# Side-chain chemistry of a minibinder against ClpS

The target, the ATP-dependent Clp protease adapter protein ClpS from Planctomycetota, poses a problem of mixed chemistry. Its strands expose aromatic and aliphatic side chains among polar ones, while nearby loops and helices carry charges of both signs. A binder has to cover the nonpolar surface without stranding charged groups away from water or a partner.

Target sequence: MAEVEERTAIRRRPEKGRPEKDSRPKRQPRYNVVLWDDDEHTYEYVIRMMKELFGHPQERGSQIAEQVDKLGKAICLTTTKEHAELKRDQIHAYGRDSLIARCQGSMSATIEPLPE

Starting minibinder, 94 residues: GAGEPGPGELLPRYYREMMEHMEALMKAFKRLRRNFDEMSDAEVEAAMAEIERLLDELAAYSAMGRLYPPQLLARLRRLLEEFRRELEERRRRQ

In silico complex, binder last:
């Protein structure tokens, strides 16, 4: 009789996806999509790619570009394995930065599982 | 060696170690690129040796069934060779 109540809060989104301040334990393995620096791509290239491939607003894309520049890497997205693989492949297919003459191709990405 | 873990049993520890090595590698490259003109020959050689060691360690993770993008490591090794060529050219000008 009460099982229906667990599934009626659709407007609040799935409770499994409830945000940030929630300390609810995670039940599914997730993967990070990690973007790596290679010194052959501009800041603007990264911002545009983050918007086009991930829907990130310019502020988030700028933070990611800064992390790539300063730390050599940044996490673009945390998602399921198959989705992360798709996003990695999309980064690899995005193309070279035409503003850098020596740029030979796309940036590189990896995926990694989160700690359990 | 013998007794390596299977591909489906890679530990989260390996991913963390890989991430740390990649981060150290990128920082070392950025330091070298930014400071090359102001570094002594000995400092450049030491920085290049550090970068080469990190690349070798990352290649070992790839050999353990880790899925690196092999093109990234190859691109970074080419960049290291460019610095080697620049150092040799600088030494010829002495």
């Amino acid at each position: 009789m009460a099982e229906v109540e667990e599934r009626t809060a659709i407007r609040r989104r799935p409770e499994k996806g409830r945000p940030e301040k929630d300390s609810r334990p995670k039940r599914q393995p997730r993967y990070n999509v990690v973007l790596w620096d290679d010194d052959e791509h501009t800041y603007e290239y990264v911002i545009r790619m983050m918007k086009e491939l991930f829907g990130h607003p310019q502020e988030r894309g700028s933070q990611i570009a800064e992390q790539v520049d300063k730390l050599g890497k940044a996490i673009c997205l945390t998602t399921t394995k198959e989705h992360a693989e798709l996003k990695r492949d999309q980064i690899h297919a995005y193309g070279r930065d035409s503003l850098i003459a020596r740029c030979q191709g796309s940036m590189s990405a990896t995926i990694e599982p989160l700690p359990e | 060696g013998a007794g390596e873990p299977g591909p489906g049993e890679l530990l989260p520890r390996y991913y963390r170690e890989m991430m740390e090595h990649m981060e150290a590698l990128m920082k070392a490259f950025k330091r070298l690129r930014r400071n090359f003109d102001e570094m002594s020959d000995a400092e450049v050689e030491a920085a290049m040796a550090e970068i080469e060691r990190l690349l070798d360690e990352l290649a070992a993770y790839s050999a353990m069934g880790r899925l690196y993008p092999p093109q990234l490591l190859a691109r970074l090794r080419r960049l290291l060779e460019e610095f080697r060529r620049e150092l040799e050219e600088r030494r010829r000008r002495q």

Every statement about binding here is a prediction drawn from a modeled interface, so structures and outcomes alike are computed rather than measured. Each trial mutates the reference, meaning the best design so far, and is compared with it. Target residues are marked as ClpS, and all others belong to the binder.

## Helix 1 and the start of helix 3

Trial 1 combines Glu23His and Arg33Tyr in helix 1, and predicted affinity is lower. Two charged side chains give way to rings, but neither this variant nor the starting design has a reliable placement on ClpS, so contacts cannot explain the result.

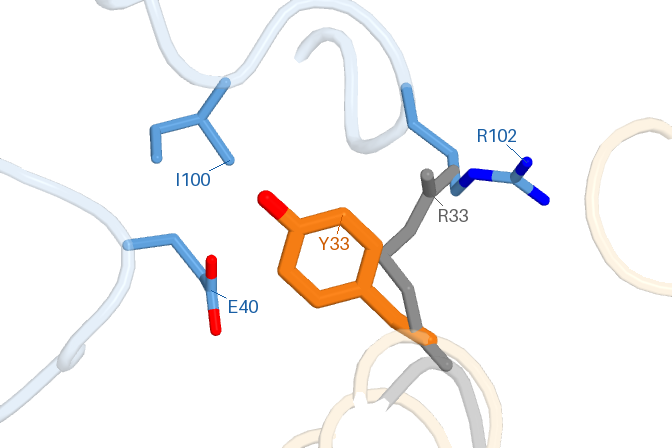
Arg33Tyr near ClpS Glu40, Ile100 and Arg102, with the old side chain gray, the new one orange and target residues blue. Dashes in these pictures mark polar contacts in a single prediction; some don't hold up in repeat predictions, and the text doesn't count them.

Trial 2, Met19Ala with Lys30Tyr in the same helix, underperforms in silico. One mutation removes nonpolar bulk and the other a positive charge. The pose remains uncertain, and their effects cannot be separated.

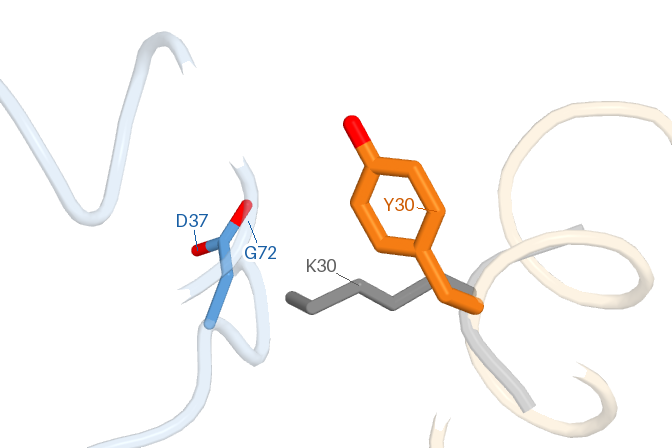
Lys30Tyr with ClpS Asp37 and Gly72.

In trial 3, Gln71Thr in helix 3 is expected to reduce affinity. Branched threonine generally suits a helix less well than glutamine, which may matter, though there is no dependable interface to inspect.

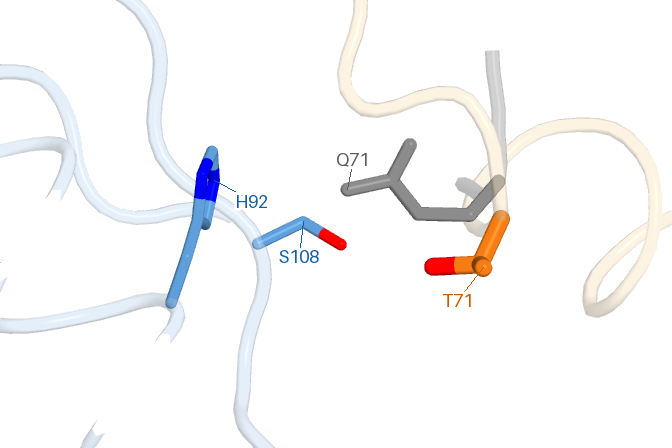
Gln71Thr with ClpS His92 and Ser108.

Trial 4 makes Tyr15Arg and Arg33His in helix 1, and computed binding goes down. The model again fails to settle on a pose, leaving the cause open. The starting design remains the reference.

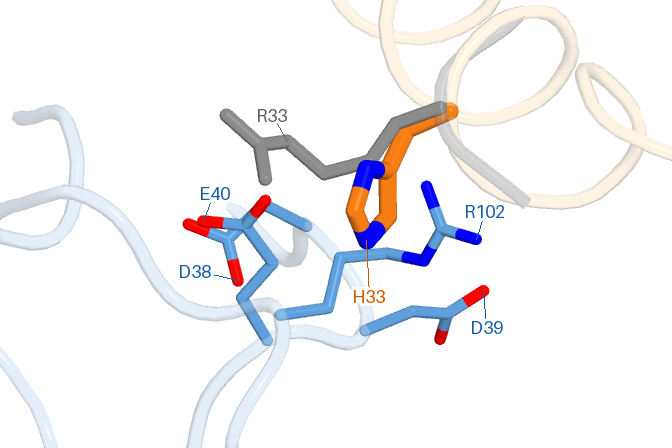
Arg33His with ClpS Asp38, Asp39, Glu40 and Arg102.

## Helix 3 and the preceding loop

With Leu79Lys in helix 3, trial 5, predicted affinity is far higher. The binder now takes a well-defined pose, with Lys79 forming a salt bridge to ClpS Glu40. That glutamate ends a run of four acidic loop residues, where a flexible cation plausibly fits better than leucine. This variant becomes the reference.

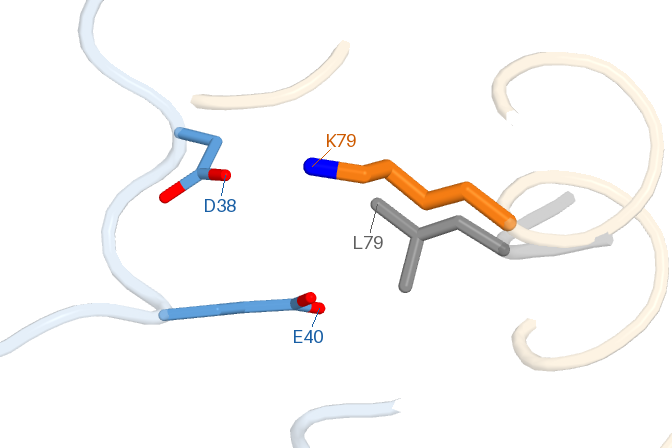
Leu79Lys with ClpS Asp38 and Glu40.

Trial 6 puts Leu67Tyr in the loop before helix 3, and computed binding drops sharply. The backbone of Leu67 hydrogen-bonds to ClpS Arg88, whereas the tyrosine variant cannot be placed reliably at all. The larger ring may disturb the loop's shape.

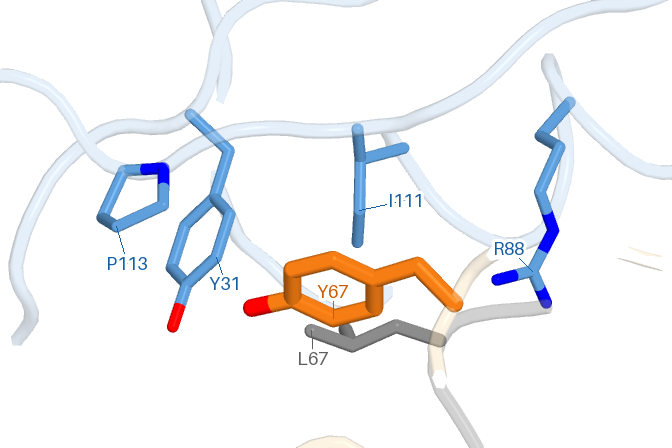
Leu67Tyr with ClpS Tyr31, Arg88, Ile111 and Pro113.

Trial 7, Pro69Trp in the same loop, underperforms in silico. Proline rests against ClpS Arg88, but tryptophan lies on ClpS Thr110 and the binder shifts. Tyr15 leaves ClpS Tyr31 to pack against ClpS Ile111 and hydrogen-bond to its backbone. Met19 moves from ClpS Val34 to ClpS Thr110, which Met22 no longer touches. The new contacts apparently do not repay those lost.

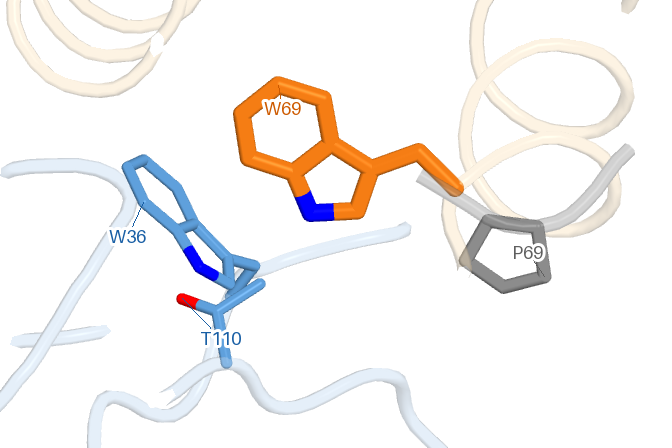
Pro69Trp with ClpS Trp36 and Thr110.

Leu67Val, in trial 8, is expected to reduce affinity. The backbone hydrogen bond to ClpS Arg88 disappears, as do the contact of Tyr15 with ClpS Tyr31 and the hydrogen bond from Arg75 to ClpS Ser108. Since both a larger and a smaller replacement fall short, leucine's shape probably helps position the loop.

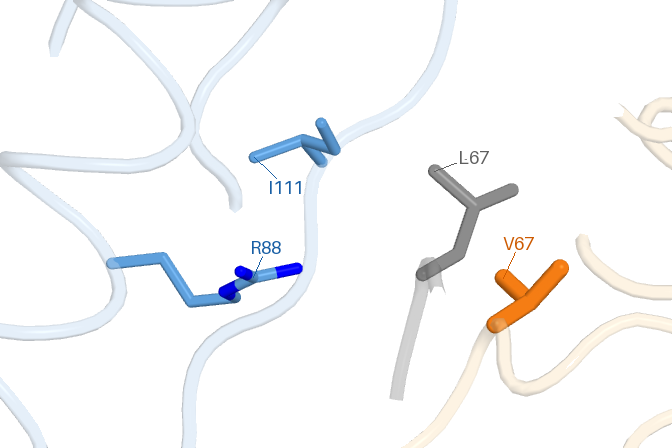
Leu67Val with ClpS Arg88 and Ile111.

## The ends of helix 1 and the middle of helix 3

Trial 9 pairs Pro12Leu in helix 1 with Glu82Ala in helix 3, and computed binding goes up. Pro12 has no lasting target contact, while Leu12 packs against ClpS Pro113. Ala82 only grazes ClpS Gln104, which the glutamate leans on. Elsewhere, Arg75 gains contact with ClpS His92 and Met26 loses ClpS Asp38. The added nonpolar packing is a plausible cause, though neither mutation is tested alone. Both are carried forward.

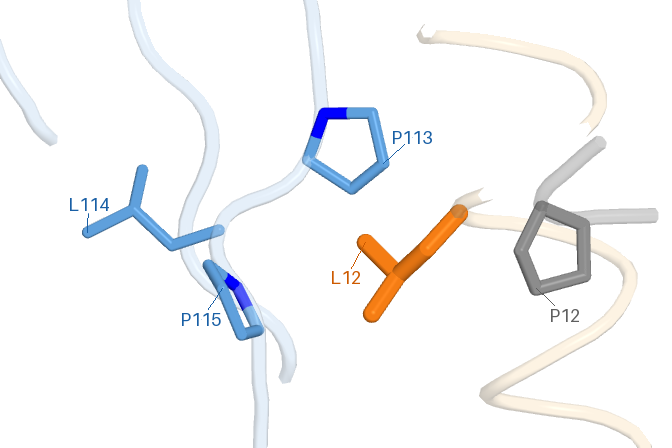
Pro12Leu with ClpS Pro113, Leu114 and Pro115.

Trial 10 changes both ends of helix 1 with Leu12Ser and Arg34Leu, and predicted affinity is lower. The small serine scarcely reaches ClpS Pro113, and Leu34 cannot replace the arginine's salt bridge to ClpS Asp39. Arg75 also loses its hydrogen bond to the backbone of ClpS Met107. Either mutation could account for the decline.

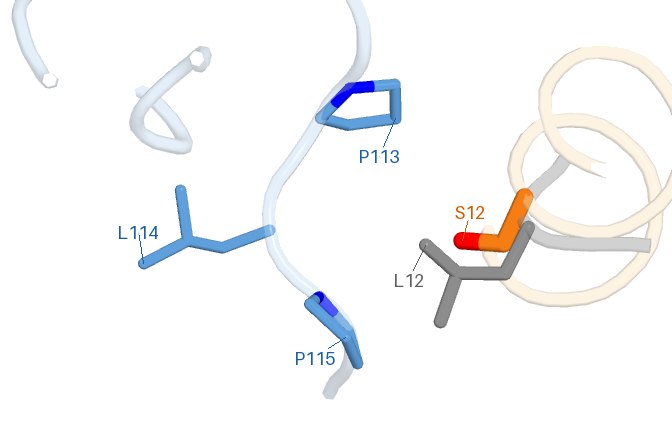
Leu12Ser with ClpS Pro113, Leu114 and Pro115.

In trial 11, Leu76Asn in helix 3 outperforms the reference in silico by a wide margin. The contacts do not readily explain this. Leucine only brushes ClpS Ser108, and asparagine has no steady partner. Met18 gains packing against ClpS Thr110, while the bridge between Lys79 and ClpS Glu40 is lost, suggesting that this pair is dispensable here. Asn76 joins the reference.

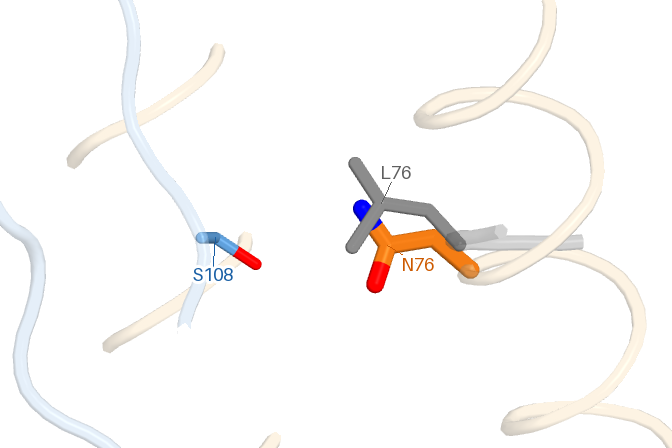
Leu76Asn with ClpS Ser108.

## The ClpS strands and their borders

Trial 12 introduces Met22Arg in helix 1, and predicted affinity is much lower. Both side chains touch ClpS Trp36, but with arginine the binder moves. Arg33 hydrogen-bonds to the backbone of ClpS Asp39, and the binder's Phe36 and Asp37 meet ClpS Arg102 through packing and a salt bridge, respectively. At the other end, Leu12 loses ClpS Pro113 and Tyr15 loses ClpS Tyr31 and Ile111. A likely reading is that accommodating a charge in this nonpolar patch pulls the start of the helix away.

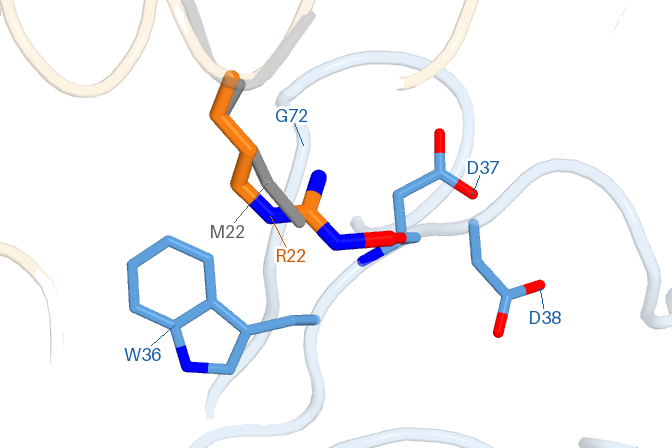
Met22Arg with ClpS Trp36, Asp37, Asp38 and Gly72.

Trial 13, His21Lys in helix 1 with Arg75Met in helix 3, is expected to enhance affinity. Position 21 makes no persistent target contact in either form. Arg75 hydrogen-bonds to the backbone of ClpS Ser106 and Met107, whereas Met75 packs against ClpS His92 and Ser106, and neighboring Asn76 gains a hydrogen bond to ClpS Ser108. Methionine may fill this space without the cost of stripping water from a charge, although Lys21 could contribute indirectly. Both mutations are kept.

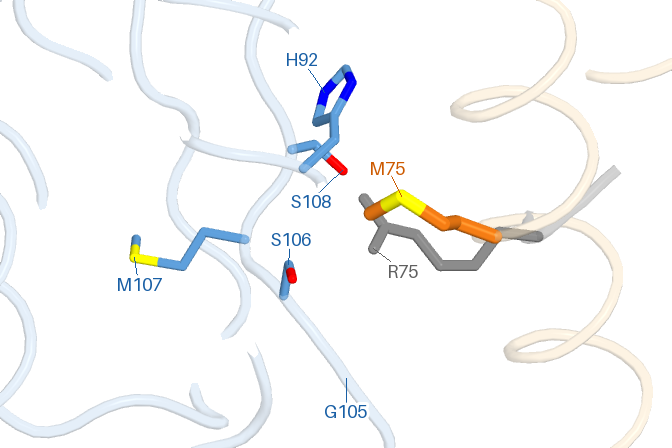
Arg75Met with ClpS His92, Ser106, Met107 and Ser108.

With Met19Asn in helix 1, trial 14, computed binding is essentially unchanged. Methionine lies across ClpS Val34, Trp36 and Glu112. Asparagine instead hydrogen-bonds to ClpS Thr110 and the backbone of ClpS Ile111, while Gln71 gains a hydrogen bond to the backbone of ClpS His92. The polar contacts seem to offset the lost packing, and the reference keeps Met19.

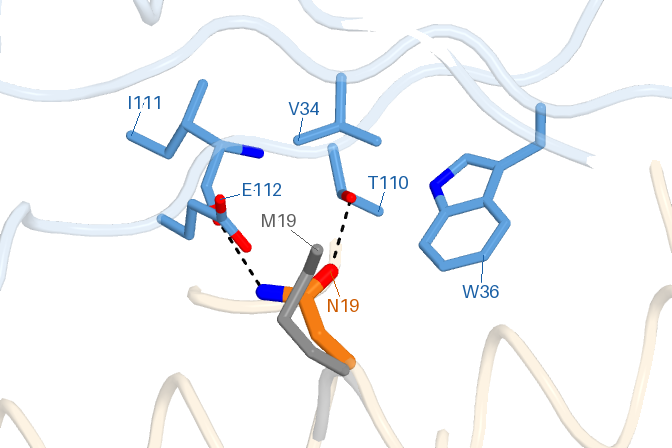
Met19Asn with ClpS Val34, Trp36, Thr110, Ile111 and Glu112.

Trial 15 applies the loop mutation Pro69Trp to the current reference, where it underperforms in silico. As in trial 7, position 69 trades ClpS Arg88 for ClpS Thr110. This time Tyr15 gains contact with ClpS Glu112, and Glu23 loses its salt bridge to ClpS Lys73. The same outcome in two backgrounds suggests that compact, rigid proline suits this loop better than a bulky indole.

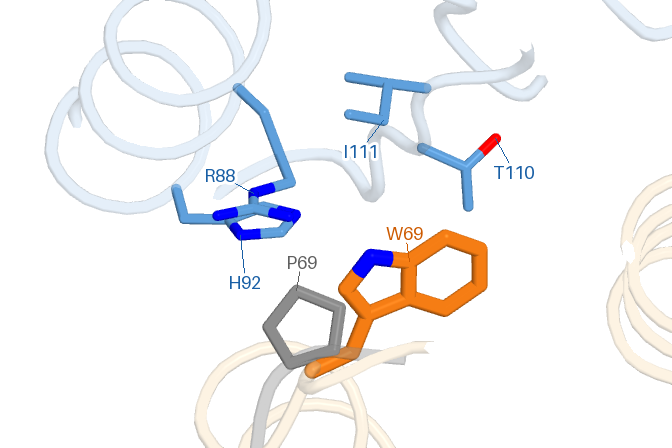
Pro69Trp with ClpS Arg88, His92, Thr110 and Ile111.

Trial 16 combines Leu11Tyr and Glu23Asp in helix 1, and predicted affinity stays about level. Leu11 hardly meets ClpS Tyr31, while Tyr11 hydrogen-bonds to ClpS Lys81, and Pro7 gains contact with ClpS Pro29. Asp23 still touches ClpS Trp36 but, one carbon shorter, lacks the salt bridge to ClpS Lys73. Gains and losses may cancel, and neither mutation is kept.

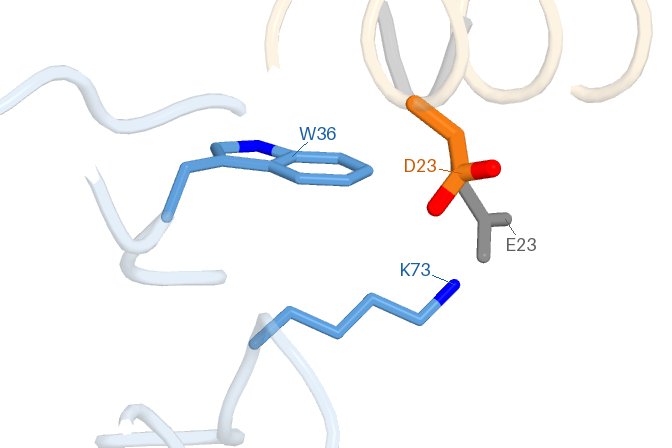
Glu23Asp with ClpS Trp36 and Lys73.

## The whole interface

The best design in the series is that of trial 13, with far higher predicted affinity than the start and a confidently modeled interface. It carries Pro12Leu, His21Lys, Arg75Met, Leu76Asn, Leu79Lys and Glu82Ala.

Final sequence: GAGEPGPGELLLRYYREMMEKMEALMKAFKRLRRNFDEMSDAEVEAAMAEIERLLDELAAYSAMGRLYPPQLLAMNRRKLEAFRRELEERRRRQ

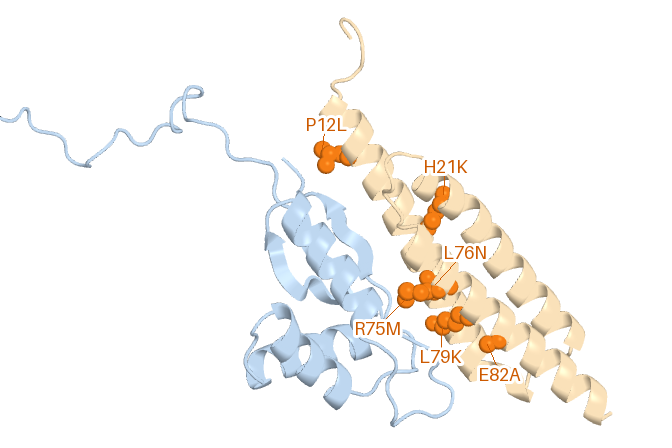
The final complex, with ClpS pale blue, the binder pale orange and side chains that differ from the start as orange spheres.

The predictions favor a nonpolar face on helix 1 laid across the ClpS strands. Leu12 meets ClpS Pro113, and aromatic Tyr15 covers ClpS Tyr31, Ile111 and Pro113. Met18 rests on ClpS Thr110, while flexible Met19, Met22 and Met26 gather around ClpS Trp36. Position 19 also accepts a hydrogen-bonding asparagine.

Complementary charges border this face: Glu23 pairs with ClpS Lys73, Lys30 with ClpS Asp37, and Arg34 with ClpS Asp39. Arg33 sits close to the like charge of ClpS Arg102, but its replacements appear only in double mutants with uncertain poses, so its best chemistry is unresolved.

In the loop, the models favor keeping Leu67 and Pro69, with Tyr68 against ClpS Thr110. On helix 3, they favor nonpolar Leu72 and Met75 against ClpS His92, and asparagine at 76 and lysine at 79 over leucine, even though Lys79 ends without a steady target contact. The changes to avoid, by these predictions, are arginine at 22, tyrosine or valine at 67, tryptophan at 69, and giving up the packing at 12 together with the salt bridge at 34.